Client: The target is a baseplate protein from a viral metagenome: MMTRIYVGDVGTRIEVDTGADLTEAENALLKVKVFRQEDKWTTFTAYMDWLAIVQEPPEDGVIGHVVIAGELTEPGEYSINACVNFEDGSFYTGETAKLTVSRLFE

The starting nanobody, numbered sequentially, is: QVKLQESGGGLVQPGESLTLSCAVSVRDSIISVMGWYRQAPGKQREMVASILSSGNSQYLDSVKGRFTVSRDNTKNTVKLQMNSLKPEDTAIYYCNAWDSSDDRFKSYWGQGTQVTVSS

The predicted pose of the binder on its target:
Amino acid sequence: MMTRIYVGDVGTRIEVDTGADLTEAENALLKVKVFRQEDKWTTFTAYMDWLAIVQEPPEDGVIGHVVIAGELTEPGEYSINACVNFEDGSFYTGETAKLTVSRLFE
Amino acid sequence: QVKLQESGGGLVQPGESLTLSCAVSVRDSIISVMGWYRQAPGKQREMVASILSSGNSQYLDSVKGRFTVSRDNTKNTVKLQMNSLKPEDTAIYYCNAWDSSDDRFKSYWGQGTQVTVSS
């Protein structure tokens, strides 16, 4: 059961398991898409990047982000992909992770 | 192509300050993340500070409160203000820029600038 996340939360720790050994990772980024259906004819979509840090130990493949103000301003489904560059010039895109951000009383 | 040129390194005493600067030359690229990494002899390269074009920034815990990263999106310049320097900050500091335009997921590195804090 996933802990609920609400619009305006700050300090929430988000971890993404990439499934890859990140020992030689040079940097990482989380690319985020927010989606919600407003009504039958209207949707909301927004895109953002979150700075991310490879968690210790890097061979476990976990990337973390601590939410700051301005990042959880929209309710909806947040689809998140890790993007990682490695020392040898290769890069890796992790599987899409999902989380839901709610307004109070929803 | 993205090209990076660092400046500002040097030898200082503990407690002193340095400002590192990196000029990032871009053509037809959107630079989403700029930052500073460092590598001391015998250690892995580590992130020191990163900053998005929005100004949203992130720091290595051991430098938080002492270092400040900033960027000028018009000039594509990233700076690292390093205050209260300690001997453990001694390293080669590298500028990094991540081009995440469309499907390009490539980061670029500068040549590095030496920062030495005498013990």

Consultant: Every structure and outcome here is predicted, and none is measured.

Client: Would Ser50Glu, Ser57Ala and Phe105Leu together mature the binder's affinity?

Consultant: Yes, predicted affinity improves, and this becomes the current lead. In CDR3, Leu105 keeps phenylalanine's contacts with target Cys83 and Phe91 but drops Lys31. In CDR2, Glu50 only grazes target Leu51, where serine packed, and position 57 stays marginal. Leucine may fit the nonpolar patch better, but no edit can be credited alone.

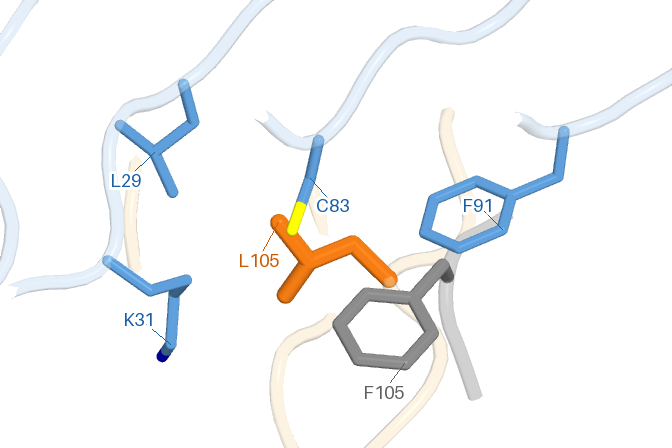
Phe105Leu, with the old side chain gray, the new one orange, and target Leu29, Lys31, Cys83 and Phe91 blue. Here and below, any dashes link polar atoms that lie close in one sampled model; the text goes by what most predictions agree on, which may be fewer bonds.

Client: Would Leu52Trp with Leu105Met be a gain or a loss?

Consultant: A large predicted loss. In the current lead, CDR2's Leu52 rests against target Asp49 and Leu51, and binder Leu105 against target Cys83 and Phe91. The variant has no reliable pose, so crowding by the bulky tryptophan is only a guess.

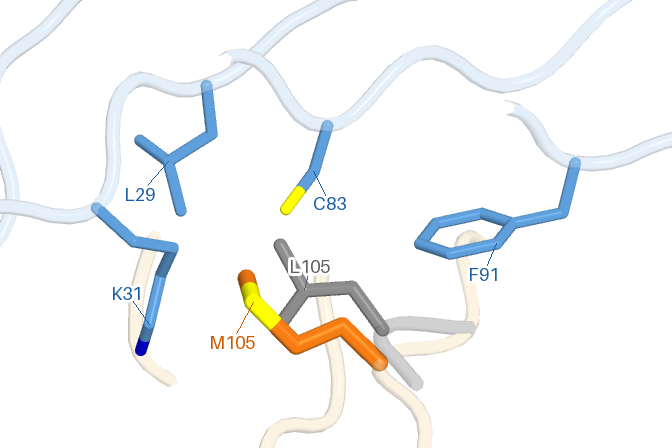
Leu105Met laid onto the earlier pose, with target Leu29, Lys31, Cys83 and Phe91.

Client: Say we engineer in Leu52Ile and Asn56Asp. Gain, loss, or no real change?

Consultant: Loss, as modelled, with the binder's placement uncertain. Isoleucine moves a branch point beside target Leu51, while aspartate puts a charge where CDR2's Asn56 meets the target's nonpolar Ile68. Either could be unwelcome.

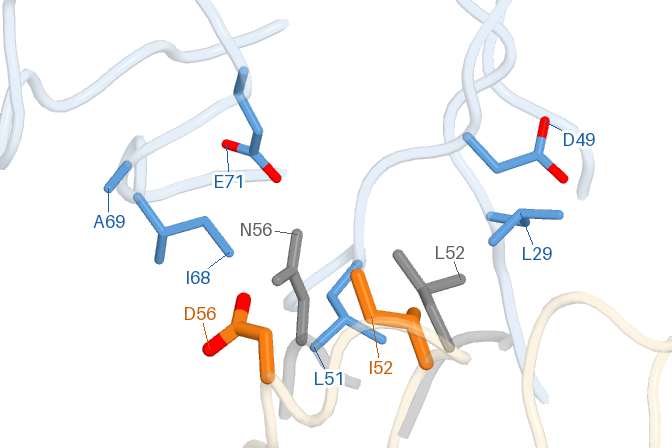
Asn56Asp and Leu52Ile, with target Leu29, Asp49, Leu51, Ile68, Ala69 and Glu71.

Client: Give me a call on Asn56Leu with Arg104Ile: keep, cut, or indifferent?

Consultant: Cut; predicted binding worsens sharply. Leucine looks a reasonable partner for target Ile68, which the asparagine touches, and CDR3's Arg104 has no stable contact to lose. Yet no dependable complex emerges, and the contacts don't explain why.

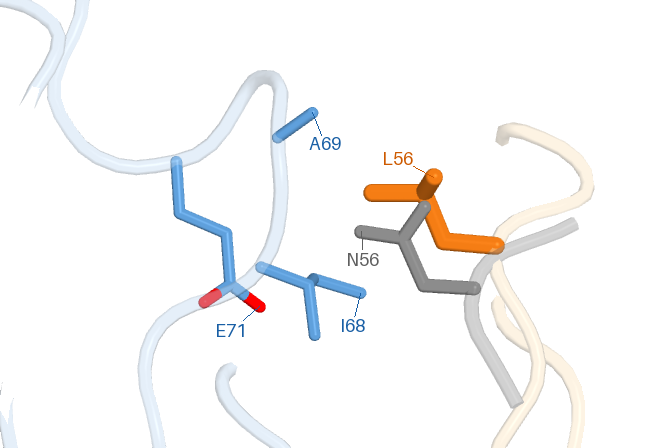
Asn56Leu, with target Ile68, Ala69 and Glu71.

Client: Is the variant with Leu105Tyr and Ser107Pro predicted to strengthen or weaken binding?

Consultant: To weaken it. CDR3's Ser107 hydrogen-bonds to target Asn27 and lies against Asn85. Proline has no hydroxyl and constrains the backbone, while tyrosine adds bulk and polarity by target Cys83 and Phe91. Both are plausible costs, though the new contacts are uncertain.

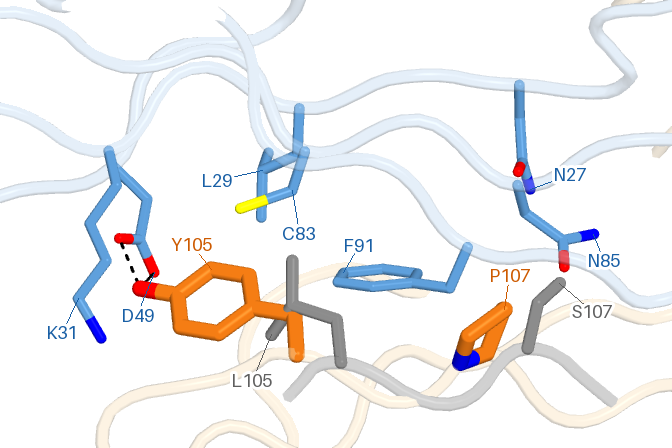
Leu105Tyr and Ser107Pro, with target Asn27, Leu29, Lys31, Asp49, Cys83, Asn85 and Phe91.

Client: Would Leu52Phe alone count as affinity-maturing?

Consultant: No, it badly erodes predicted affinity and leaves no trustworthy pose. Both side chains are hydrophobic, so the spot beside target Asp49 and Leu51 probably suits leucine's shape better than a broad, rigid ring.

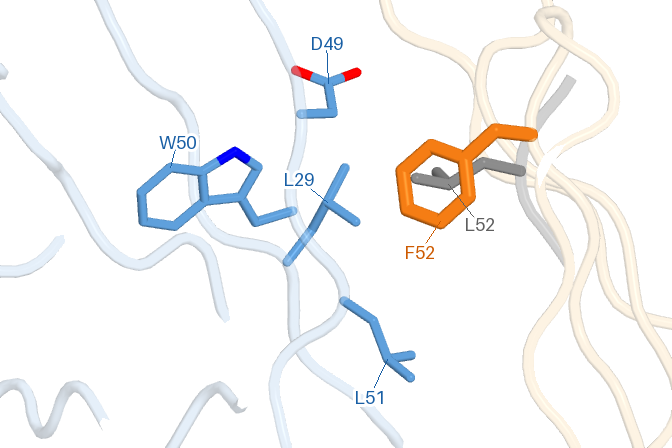
Leu52Phe, with target Leu29, Asp49, Trp50 and Leu51.

Client: Would Asp99Glu with Arg104Tyr be a gain or a loss?

Consultant: A large predicted gain, and both join the current lead. Neither CDR3 position holds the target steadily beforehand; afterwards, Glu99 still doesn't, and Tyr104 just brushes target Lys31. Elsewhere, binder Ser100 gains hydrogen bonds to target Lys31 and Asp49, and framework Tyr37 settles against target Asn27. The loop may sit better, or removing arginine may ease repulsion from the lysine. The two edits' shares can't be separated.

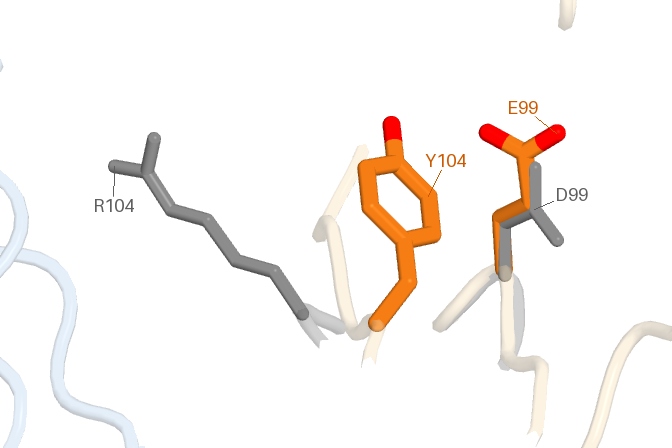
Arg104Tyr and Asp99Glu, with the old binder laid onto the new pose.

Client: Say we introduce Val33Asp, Leu52Tyr and Ser107Asp. Gain, loss, or no real change?

Consultant: A heavy computed loss, with no clear binding arrangement. CDR1's Val33 covers target Leu29 and Leu51, where burying a charge should be costly. The variant also puts a ring at binder position 52 and replaces the serine bonded to target Asn27, so several causes are possible.

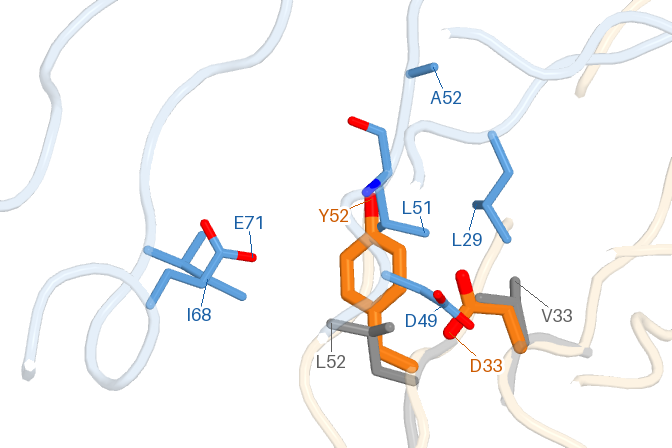
Leu52Tyr and Val33Asp laid onto the earlier pose, with target Leu29, Asp49, Leu51, Ala52, Ile68 and Glu71.

Client: Your call on Ser107Gln: keep, cut, or indifferent?

Consultant: Cut; modelled binding is much worse. Glutamine still hydrogen-bonds to target Asn27 and also reaches Asn85, and binder Tyr37 gains a bond to that same Asn27. But binder Asn96 and Trp109 lose their hold on it, and binder Ser32 loses packing against target Asp49. The longer side chain seems to unsettle its neighbours.

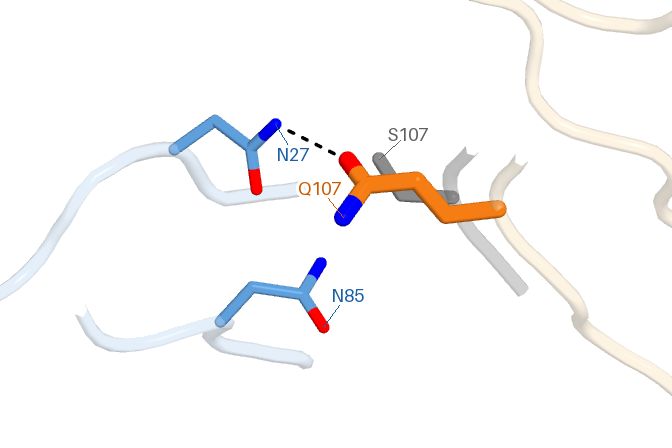
Ser107Gln, with target Asn27 and Asn85.

Client: Should Ser32Asn, Leu52Lys and Ser100Glu together strengthen or weaken binding?

Consultant: They are predicted to weaken it greatly, and the binder can't be placed reliably. Both serines hydrogen-bond to target Asp49, and Ser100 also to target Lys31; longer side chains may not fit that network. Lysine, meanwhile, brings a charge to where leucine meets target Leu51.

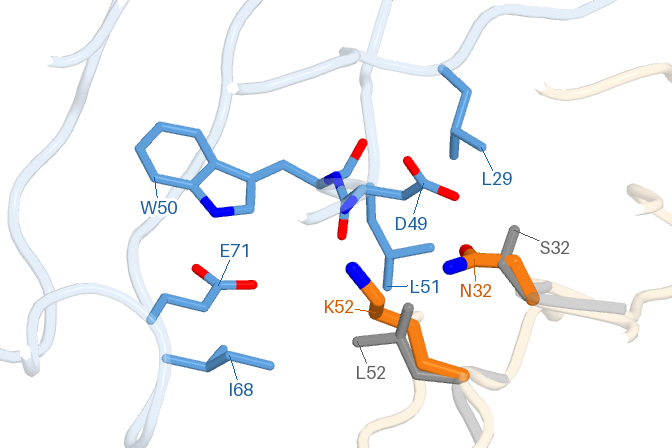
Leu52Lys and Ser32Asn laid onto the earlier pose, with target Leu29, Asp49, Trp50, Leu51, Ile68 and Glu71.

Client: Would Trp98Tyr be an affinity-maturing edit?

Consultant: No, it erodes predicted affinity. CDR3's Trp98 spans target Asn27, Ala28, Leu29 and Cys83. Tyrosine keeps the first and hydrogen-bonds to the second's backbone, but misses the other two. Binder Ser32 and Val33 also lose contacts, although Tyr37 and Leu52 gain some. New hydrogen bonds apparently don't replace the larger ring's nonpolar coverage.

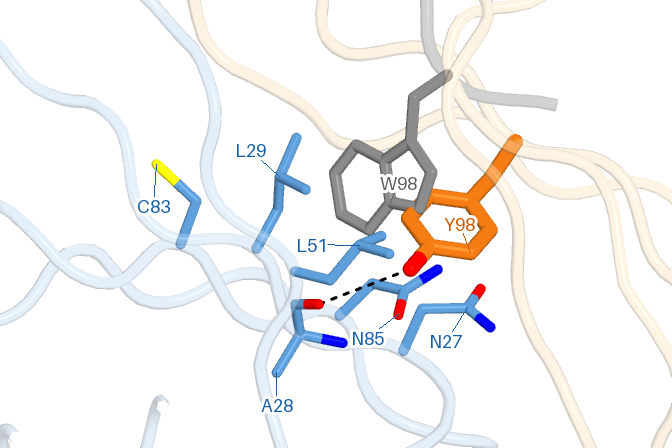
Trp98Tyr, with target Asn27, Ala28, Leu29, Leu51, Cys83 and Asn85.

Client: Would Leu105Ser be a gain or a loss?

Consultant: A large loss is expected. In the current lead, Leu105 lies against target Leu29, Lys31 and Cys83. Serine keeps only the lysine, and binder Val33 also leaves target Leu29. Serine is probably too small and polar to fill this space.

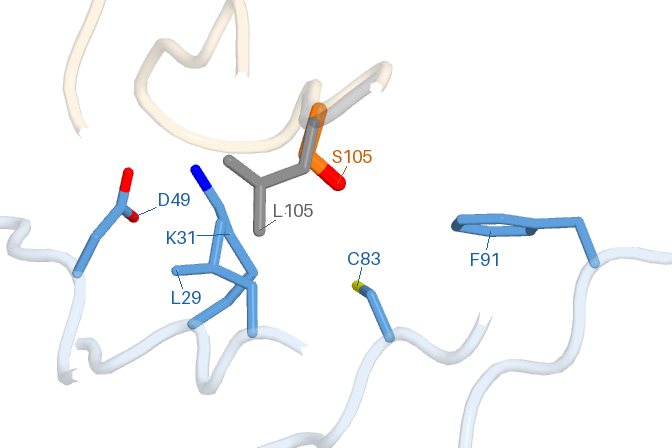
Leu105Ser, with target Leu29, Lys31, Asp49, Cys83 and Phe91.

Client: Say we make Glu50Ser, Glu99Asp and Tyr104Arg. Gain, loss, or no real change?

Consultant: A steep predicted loss, without a credible pose. These edits restore starting residues where the current lead has little or no target contact, so direct contacts don't explain it. An indirect effect through loop shape or charge is possible.

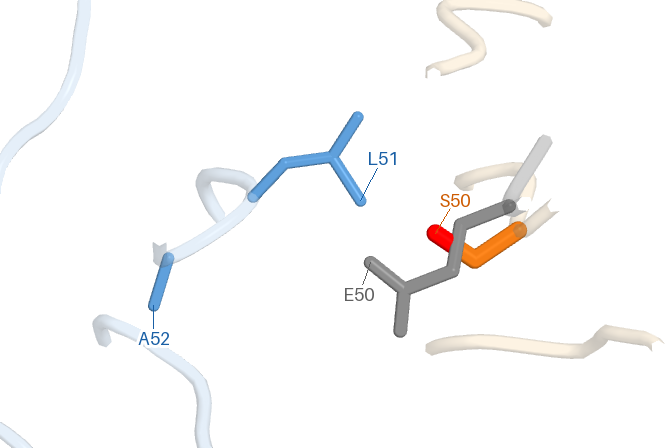
Glu50Ser, with target Leu51 and Ala52.

Client: Keep, cut, or indifferent on Ser32Lys, Asp102Glu and Tyr104Asp?

Consultant: Cut; computed binding falls a long way. CDR1's Lys32 trades serine's hydrogen bond for a salt bridge with target Asp49, but approaches the target's like-charged Lys31. Binder Glu102 loses aspartate's contacts with target Lys31 and Tyr47, binder Asp104 finds no steady partner, and CDR3's Ser100 and Ser101 each lose a hydrogen bond. One salt bridge seems poor compensation for that network.

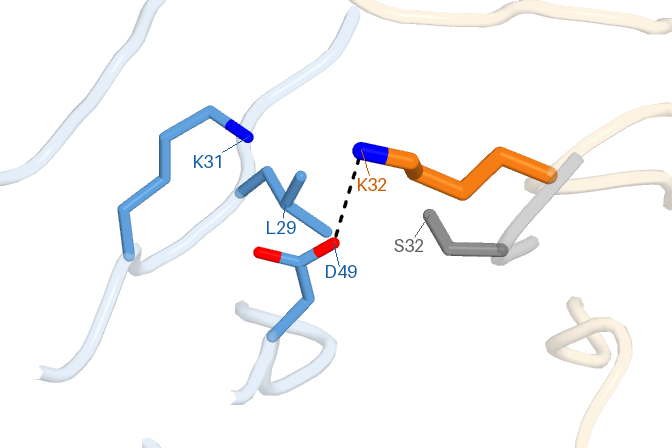
Ser32Lys, with target Leu29, Lys31 and Asp49.

Client: Is Val33Thr with Leu105Ser predicted to strengthen or weaken binding?

Consultant: To weaken it severely. Binder Thr33 keeps target Leu29 and adds hydrogen bonds to Asp49, but gives up Leu51. Binder Ser105 bonds to target Lys31 and touches Cys83, yet loses Leu29. Exchanging nonpolar packing for polar bonds looks unfavorable, though the serine edit is already very costly alone.

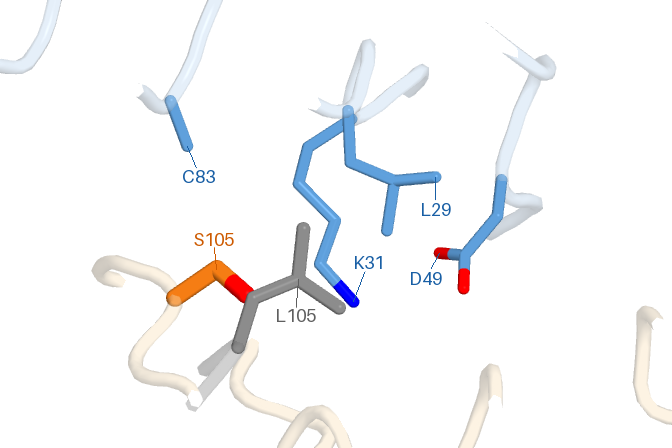
Leu105Ser, with target Leu29, Lys31, Asp49 and Cys83.

Client: Would Val33Thr, Leu52Phe and Leu105Asn mature affinity?

Consultant: No, predicted affinity drops sharply. Binder Thr33 again swaps target Leu51 for Asp49, while the phenylalanine touches both. Binder Asn105 meets target Cys83 and Phe91 and bonds to Thr93, but leaves Leu29 and Lys31. Binder Asn56 and Gln58 also lose target Ile68 and Ile53, respectively. Lost nonpolar packing may again outweigh the new bonds.

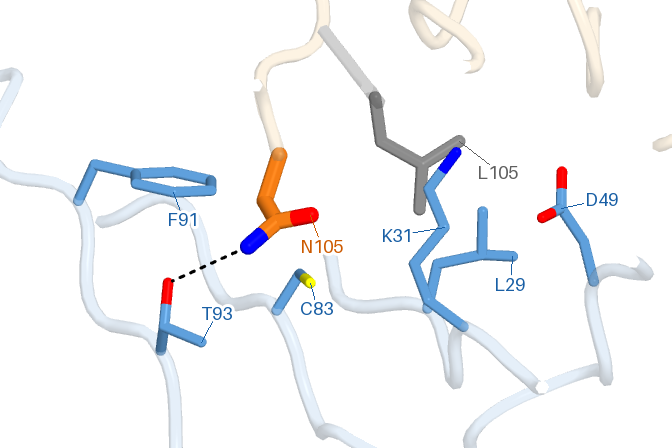
Leu105Asn, with target Leu29, Lys31, Asp49, Cys83, Phe91 and Thr93.

Client: Would Asn56Tyr be a gain or a loss?

Consultant: A predicted gain, making this the current lead. Tyrosine keeps asparagine's contact with target Ile68 and extends to Leu51, although binder Gln58 loses target Ile53. The ring probably bridges the two nonpolar side chains. Hydrophobicity alone may not suffice, since leucine here fares poorly, albeit alongside another edit.

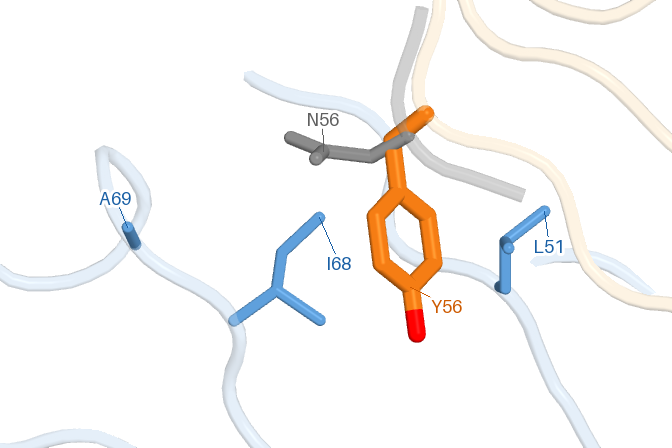
Asn56Tyr, with target Leu51, Ile68 and Ala69.

Client: Say we engineer in Trp98Thr. Gain, loss, or no real change?

Consultant: A large modelled loss, with no convincing pose. Threonine presumably can't cover tryptophan's footprint across target Asn27, Ala28, Leu29 and Cys83, which fits the milder loss with the mid-sized tyrosine.

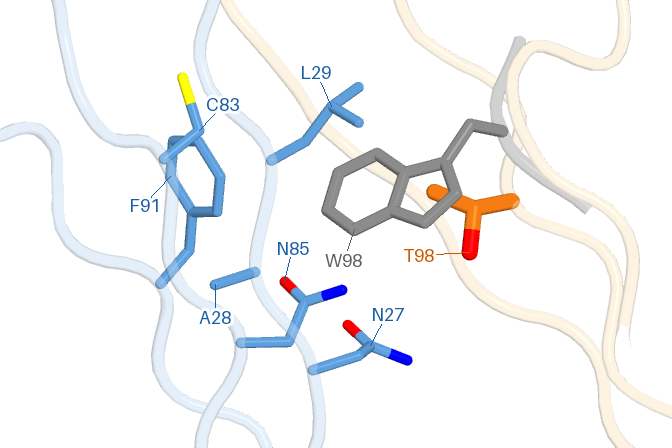
Trp98Thr, with target Asn27, Ala28, Leu29, Cys83, Asn85 and Phe91.

Client: Which design is best overall?

Consultant: The current lead, predicted to bind far better than the start. It carries Ser50Glu, Asn56Tyr, Ser57Ala, Asp99Glu, Arg104Tyr and Phe105Leu, and its interface is modelled with confidence: QVKLQESGGGLVQPGESLTLSCAVSVRDSIISVMGWYRQAPGKQREMVAEILSSGYAQYLDSVKGRFTVSRDNTKNTVKLQMNSLKPEDTAIYYCNAWESSDDYLKSYWGQGTQVTVSS

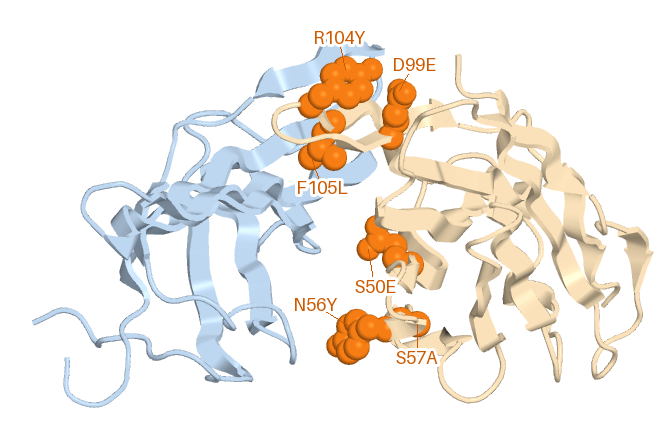
The final complex, with the target pale blue, the binder pale orange and side chains changed from the start as orange spheres.

Client: What does this target want from a binder?

Consultant: The predictions favor well-fitted nonpolar cover over target Leu29, Leu51, Ile68 and Cys83. On the binder, that means a broad tryptophan at 98, a compact valine at 33, leucines at 52 and 105, and a tyrosine ring at 56.

Around that core, they favor short polar side chains. Binder Ser32 and Ser100 bond to target Asp49, binder residues 100 to 102 hold target Lys31, and binder Asn96 and Ser107 bond to target Asn27. The binder's Glu99 and Tyr104 are favored as a pair despite scant contact.

They argue against rings at binder position 52, smaller residues at 98, small polar ones at 105, and lengthening the serines, most clearly at 107. An extra hydrogen bond or salt bridge is not expected to help when it costs existing packing or neighbouring bonds.